Target, a ketosteroid isomerase-like protein from Sphingomonadaceae (the sequence may be one domain of it): MPNLATIETLGERFAAALGAGDIAALDALFAPDFEVWYNFSDATLDRKQALTFFQSYFTAVQVRFRNVRRLPTPDGWVQQHRVDARGADGFRIDNLPAIIVFTLRDDRIARIEEYLDSAQTGGFDASTMTAG

Starting design, a nanobody (VHH) of 124 residues: QVQLVESVGGLVQPGDSLRLSCAASGPYAIIAASAWFRQVPGKEREFVSHIDLFGDTKYADSVEGRFTISRDSAKRTVYLQMNTLAPEDTAAYYCAAVNFFVRNPRDPRDYSSWGQGTLVTVSS

Modelled complex:
């Protein structure tokens, strides 16, 4: 089980890197075989795909986590928080609840599993698409 | 909400080429995938082509080798180059987009934003 100081340090570095759009700082936190999964797509991105997505998203959108609660697990932690986000042309997310499950290996983040309601991520119609 | 606007289609002859564009505007974070679908009146909307954030492309069997999807991120625009057009390509063409990765890129239900459609007619 990772100690609380390690969880806090990694969690704070992760949040700071996201908020700054600092992809190099994110990359430094990840294990060599890092991957990320999102509940709404049921898709797993490998390390290269994940960094491409993070580069695209977090350089376009400034993200801030609020009400962070970190719950240790045997190999990482679960984080509950609220997401605020701001981007160009009035793009915004306000108070979006999310859960991230972090898995560690050798004090690096090896896997992220994120659960959120994708309909609340802004900018796109959450309705089911019509067949025309 | 993001808005998608297709270019004007047209009336062309068999064997001709035509390039459609789809411009995105309004507030959004990213477009993780874009696609083209087409529909003939009385039939279901048919998958044509898909491109994702990683540059991977997919095509319907009926258009592979003749159509090319591409993206210009600086212009926020997706293109469909349609070569060697035939009468069976006559349809309303719709662009579609989504802000997250899709489970099935060929399924129109996986896209959350759509253009109004543009008519392409290939004369016989």

The structures and the verdicts on binding in this page all came from computation, not from experiment, so whether any of these designs really binds is unknown. Residues were numbered sequentially along each chain, not by an antibody scheme.

The site on the target was largely greasy and aromatic. F53, S56 and Y57 lined a helix, L45 and F91 sat on strands, and F40 and F124 stood in loops. Charge was sparse, with D42 and D89 the acidic residues nearest the starting binder's contacts.

The starting nanobody, the first reference, covered this surface with all three CDRs. In CDR1, A29 and I30 packed against the target's Y57, with F91 and F53 close by. In CDR2, L53 and F54 lay along the helix. In CDR3, F100 met the target's F40, F101 met L45 and F53, and R103 bonded to the backbone of S41. Framework residues added a salt bridge from R76 to the target's D89, and contacts from Q1 and V2 around F124.

## Variant 1: V98T and N99G

This variant changed two neighbours in CDR3, V98T and N99G. Together they left the binder a much weaker binder, by prediction, and the starting design stayed the reference. N99 had packed on the target's F124, while V98 had only grazed it. The variant's own pose was not predicted with confidence, so its new contacts are unknown. Glycine has no side chain with which to cover F124, which may have contributed, but the two substitutions were not separated.

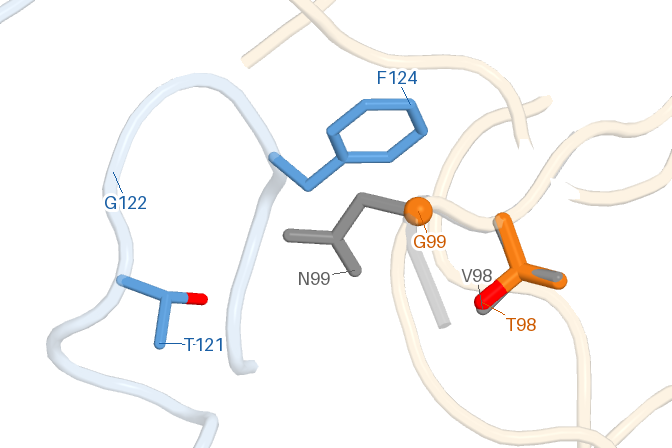
V98T and N99G laid onto the earlier pose, with the old side chains in gray, the new ones in orange and the target's T121, G122 and F124 in blue. Here and below, any dashes link polar atoms that lie close in one sampled model; the discussion ignores those that don't recur across predictions.

## Variant 2: F100Y

The substitution was F100Y, in CDR3. The variant was predicted to bind the target much worse, and the reference did not change. F100 had packed on the target's F40, S118 and T121. No reliable pose came out for Y100. Tyrosine is phenylalanine plus a polar hydroxyl, so the likeliest inference is that this spot did not tolerate the extra group, though the contacts do not show why the drop was so large.

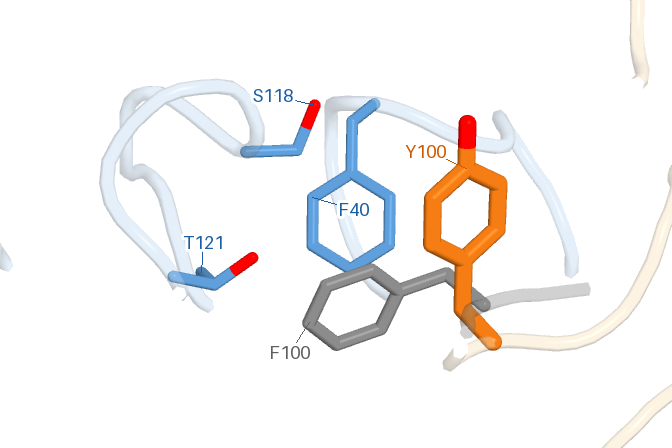
F100Y laid onto the earlier pose, beside the target's F40, S118 and T121.

## Variant 3: A29Y

The substitution was A29Y, in CDR1. Predicted change in binding: a large decrease, so the starting design remained the reference. A29 had packed on the target's Y57 and F91. The placement of Y29 could not be trusted, so what it touched is unknown. Alanine is small and tyrosine is bulky, and crowding between those two target rings is a plausible cause.

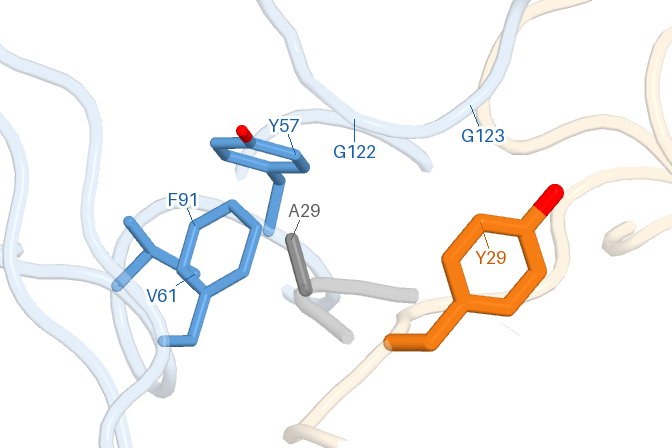
A29Y near the target's Y57, V61, F91, G122 and G123.

## Variant 4: F101P and R103K

Two CDR3 residues changed together, F101P and R103K. They left the binder a far stronger binder, by prediction, and this variant became the new reference. P101 still packed on the target's L45 and F53, as F101 had. R103 had packed on S41 and bonded to its backbone through the side chain; K103 gave that up and formed a salt bridge with D42 instead. Q1 lost its packing on F124. The new pairing of opposite charges may have helped, but the variant does not show how much each substitution contributed.

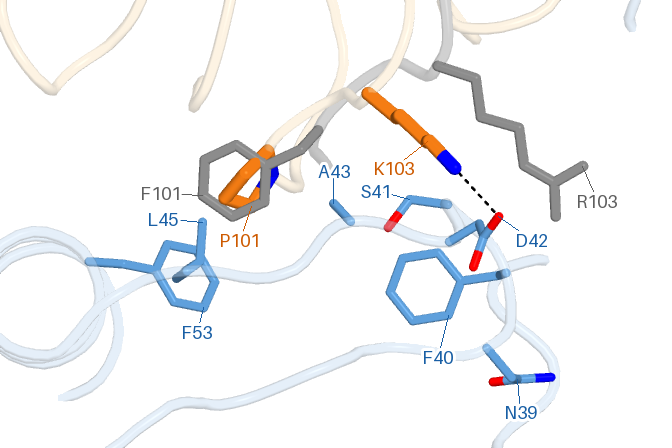
F101P and R103K beside the target's N39, F40, S41, D42, A43, L45 and F53.

## Variant 5: F54W

The substitution was F54W, in CDR2. The variant was predicted to bind the target worse, so the F101P and R103K design stayed the reference. F54 had packed on the target's L45, Q49, T52 and F53. W54 kept the first three and added a side-chain hydrogen bond to the backbone of Q49, but lost F53. Its neighbour L53 swapped T52 for S56. Tryptophan is larger than phenylalanine, and its bulk may have disturbed a fit that the extra bond did not repay.

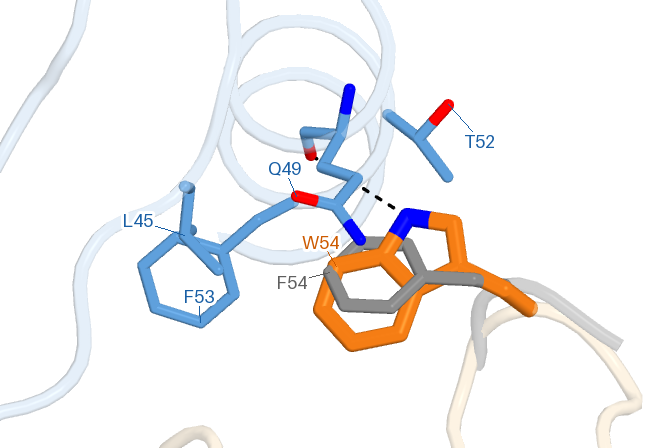
F54W against the target's L45, Q49, T52 and F53.

## Variant 6: Y28R

The substitution was Y28R, in CDR1. Predicted change in binding: a large decrease, with no change of reference. Y28 had packed on the target's F124. The model gave no dependable position for R28. The substitution replaced an aromatic ring with a charged, flexible chain, which is probably a poor exchange beside a phenylalanine.

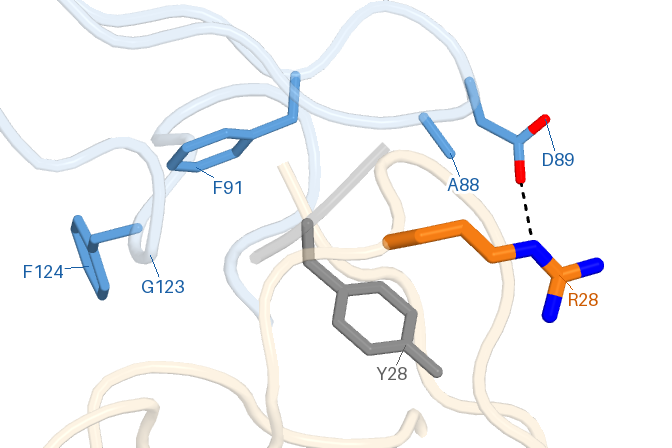
Y28R near the target's A88, D89, F91, G123 and F124.

## Variant 7: G26K and S113G

This variant joined G26K in CDR1 to S113G in CDR3. The pair left the binder a weaker binder, by prediction, and the reference stood. K26 came no closer to the target's D89 than G26 had, at the very edge of contact, so its charge found no clear partner. S113 had packed on F124, and G113 scarcely reached it. L4 and A97 newly packed on F124, and the backbone of P101 bonded to S41. Loss of the serine side chain may have mattered, but the gains run against the result and the two substitutions were not tested apart.

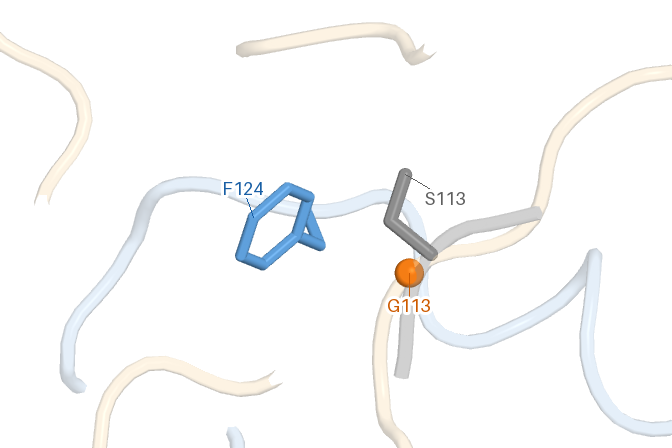
S113G beside the target's F124.

## Variant 8: I30V and F100V

I30V in CDR1 was combined with F100V in CDR3. The variant was predicted to bind the target worse, and the reference was kept. V30 held on to the target's F53 and Y57 but lost S56. The change at 100 was greater: F100 had packed on F40, F53, Y57 and T121, and V100 kept only F40. L53 exchanged T52 for S56, while P101 gained packing on Y38 and a backbone bond to S41. Both new side chains were smaller, so lost greasy contact is the likely reason, in unknown shares.

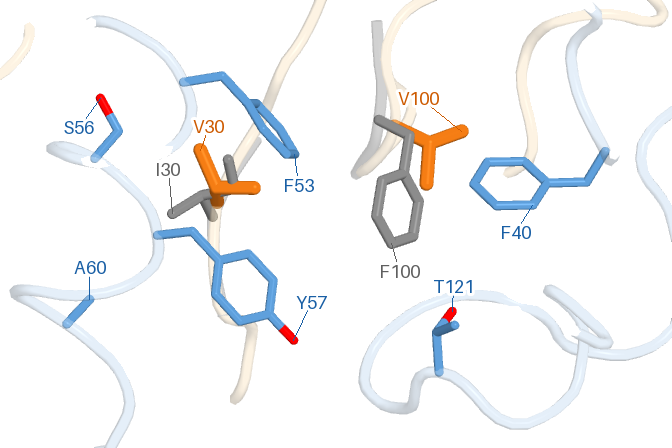
I30V and F100V among the target's F40, F53, S56, Y57, A60 and T121.

## Variant 9: A97M

The substitution was A97M, in CDR3. Predicted change in binding: about none, so the reference stayed in place. A97 had sat at the edge of contact with the target's F124, and the longer, greasy M97 packed on it. At the same time, V2 lost its backbone pairing with G123. The gain and the loss may have cancelled out.

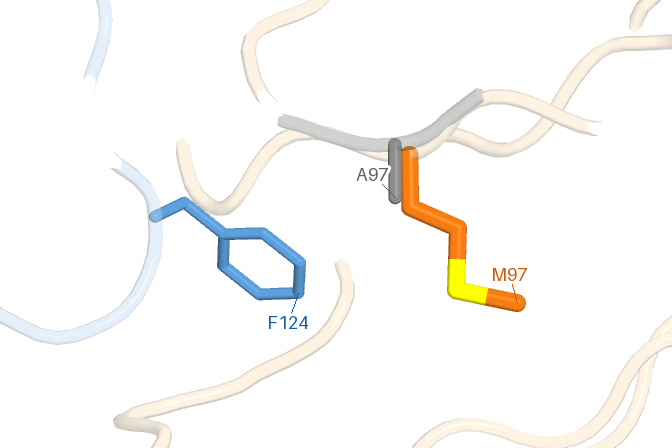
A97M beside the target's F124.

## Variant 10: I30V and L53A

I30V returned, this time with L53A in CDR2. Together they left the binder a much weaker binder, by prediction, and the reference was unchanged. I30 had packed on the target's F53, S56 and Y57, and L53 on T52 and F53. The variant had no pose firm enough to read. Both substitutions trimmed greasy side chains that faced the same helix, which may have left it poorly covered; the share of each is unknown.

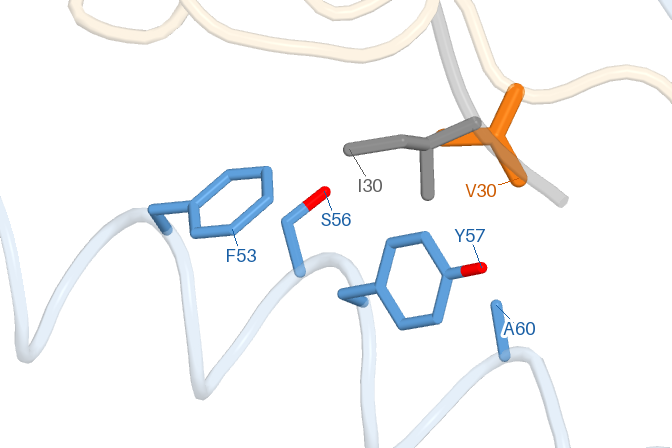
I30V laid onto the earlier pose, near the target's F53, S56, Y57 and A60.

## Variant 11: L53R

The substitution was L53R, alone. The variant was predicted to bind the target much worse, and the reference held. L53 had packed on the target's T52 and F53. Where R53 would go was not settled by the model. Arginine is long and charged, so it was probably a poor substitute for leucine against F53.

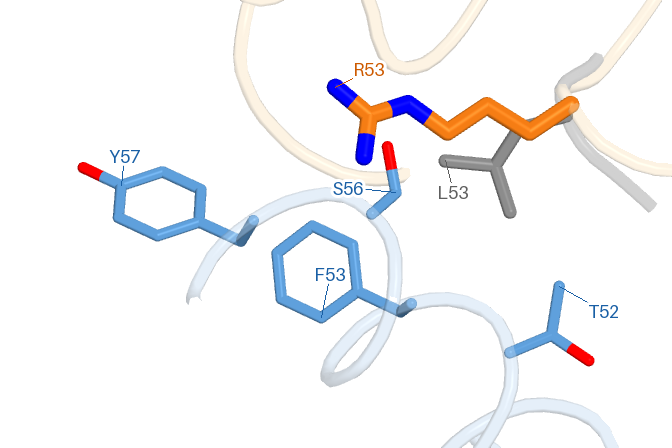
L53R laid onto the earlier pose, near the target's T52, F53, S56 and Y57.

## Variant 12: V102I

The substitution was V102I, in CDR3. Predicted change in binding: an increase, and this variant became the new reference. I102, like V102, only skimmed the target's A43. Elsewhere, A97 came to pack on F124 and the backbone of P101 bonded to S41. Those same two contacts also appeared in the weaker G26K and S113G variant, so they do not settle the matter. Isoleucine's slightly larger greasy side chain may have suited the loop better, but the contacts do not show it.

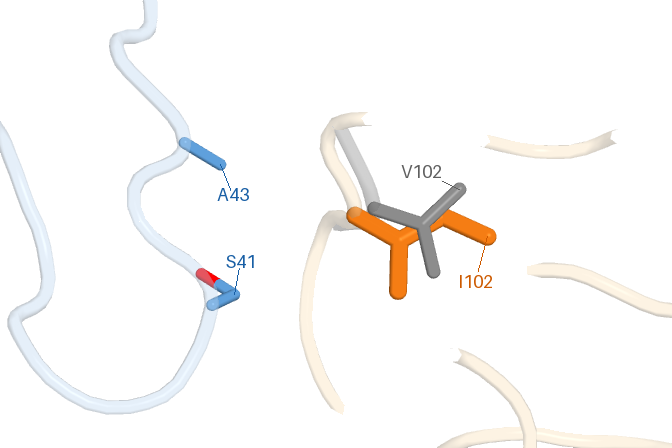
V102I near the target's S41 and A43.

## Variant 13: N99I and K103N

Two CDR3 substitutions were made on the V102I design, N99I and K103N. They left the binder a weaker binder, by prediction, so that design stayed the reference. N99 had formed a hydrogen bond to the target's T121 and packed on F124; I99 only brushed F53, T121 and G123. N103 still packed on D42, and now on A43, but the salt bridge was gone. Y28 and A97 lost F124, and V2 lost its backbone pairing with G123. Losing a polar partner at 99 and a positive charge at 103 could both have hurt.

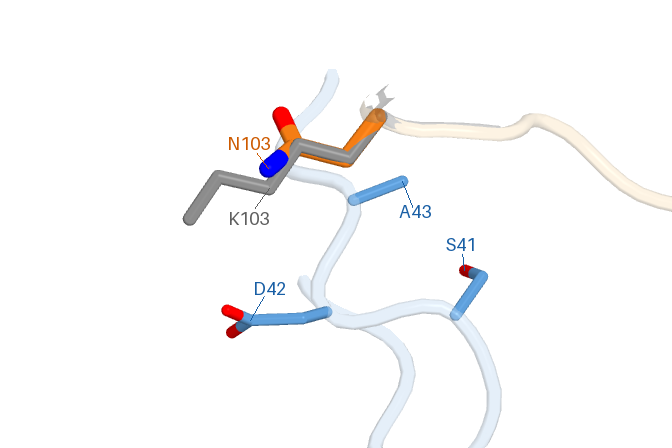
K103N beside the target's S41, D42 and A43.

## Variant 14: F54D and S113N

F54D in CDR2 was paired with S113N in CDR3. The variant was predicted to bind the target worse, and the reference remained. D54 formed a hydrogen bond to the target's T52 and packed on it, but lost L45, Q49 and F53. N113 kept F124 and added a side-chain bond to the backbone of D125. L53 moved from T52 to S56, P101 gained Y38 and K103 gained A43. A small, charged group in place of a greasy ring is the likelier weakness, though the pair was not split.

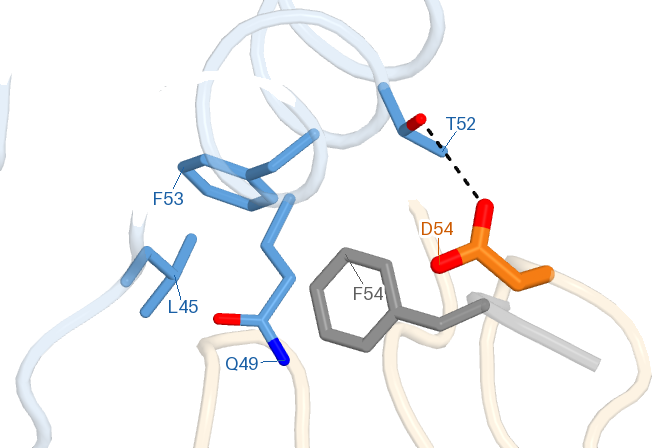
F54D against the target's L45, Q49, T52 and F53.

## Variant 15: I102M

The substitution was I102M. Predicted change in binding: a decrease, so I102 stayed in the reference. M102 skimmed the target's A43 just as I102 had, and no other contact change was seen. The contacts therefore do not explain the result. Methionine is unbranched and more flexible than isoleucine, which may have suited the loop less.

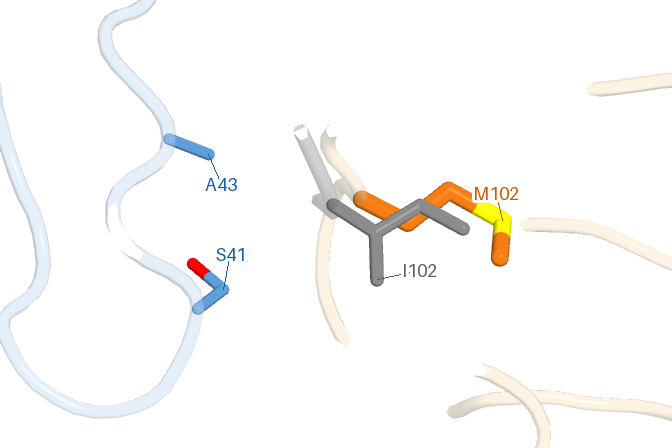
I102M near the target's S41 and A43.

## Variant 16: P101Y

The substitution was P101Y. It left the binder a much weaker binder, by prediction, and the reference was not replaced. P101 had packed on the target's L45 and F53, with a backbone bond to S41. Y101 had no trustworthy pose. The starting design's F101 had packed on the same two residues, so a ring was not excluded in itself; the added hydroxyl, or a poor fit with the altered loop, may be to blame.

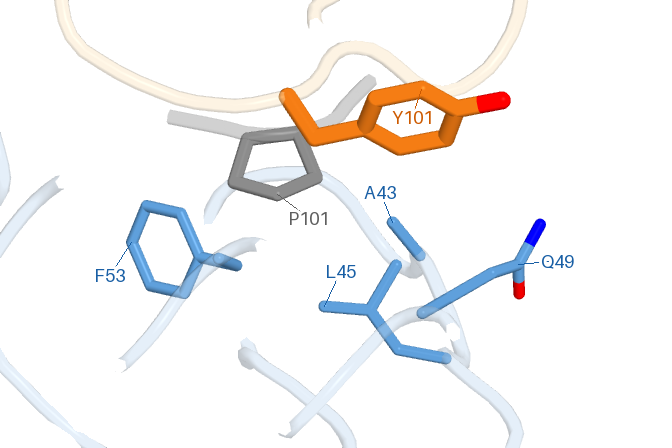
P101Y laid onto the earlier pose, near the target's A43, L45, Q49 and F53.

## The final design

The best design overall was the V102I variant, which carried F101P, V102I and R103K relative to the start and was predicted to bind far better than it.

Final design: QVQLVESVGGLVQPGDSLRLSCAASGPYAIIAASAWFRQVPGKEREFVSHIDLFGDTKYADSVEGRFTISRDSAKRTVYLQMNTLAPEDTAAYYCAAVNFPIKNPRDPRDYSSWGQGTLVTVSS

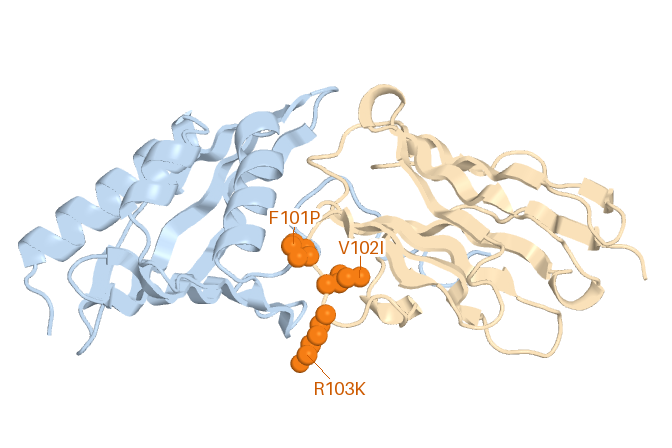
The whole final complex, with the target in pale blue, the binder in pale orange and the side chains that differ from the start as orange spheres.

## What this target wants from a binder

The predictions favor a greasy binder surface with a few well-placed polar contacts. Against the target's helix, they favor leucine at 53 and phenylalanine at 54: arginine at 53 fared much worse, tryptophan at 54 did worse, and aspartate at 54 did worse in a pair. Isoleucine at 30 looks worth keeping, though valine there was only tried alongside other changes. Position 29 favors a small residue, and 100 favors phenylalanine, since tyrosine was much worse and valine, in a pair, was worse.

Around the target's F124, tyrosine at 28 was clearly preferred to arginine. Asparagine at 99 also seems useful, with its bond to T121, but both replacements were tested in pairs. Position 97 accepted alanine or methionine about equally.

In the CDR3 stretch facing S41 to L45, proline at 101 was far better than tyrosine, and isoleucine at 102 was better than valine or methionine. Lysine at 103 fits the acidic D42, although its own effect was never isolated. The main things to avoid are charge against the greasy helix, bulk at 29, and hydroxyl-bearing rings at 100 and 101.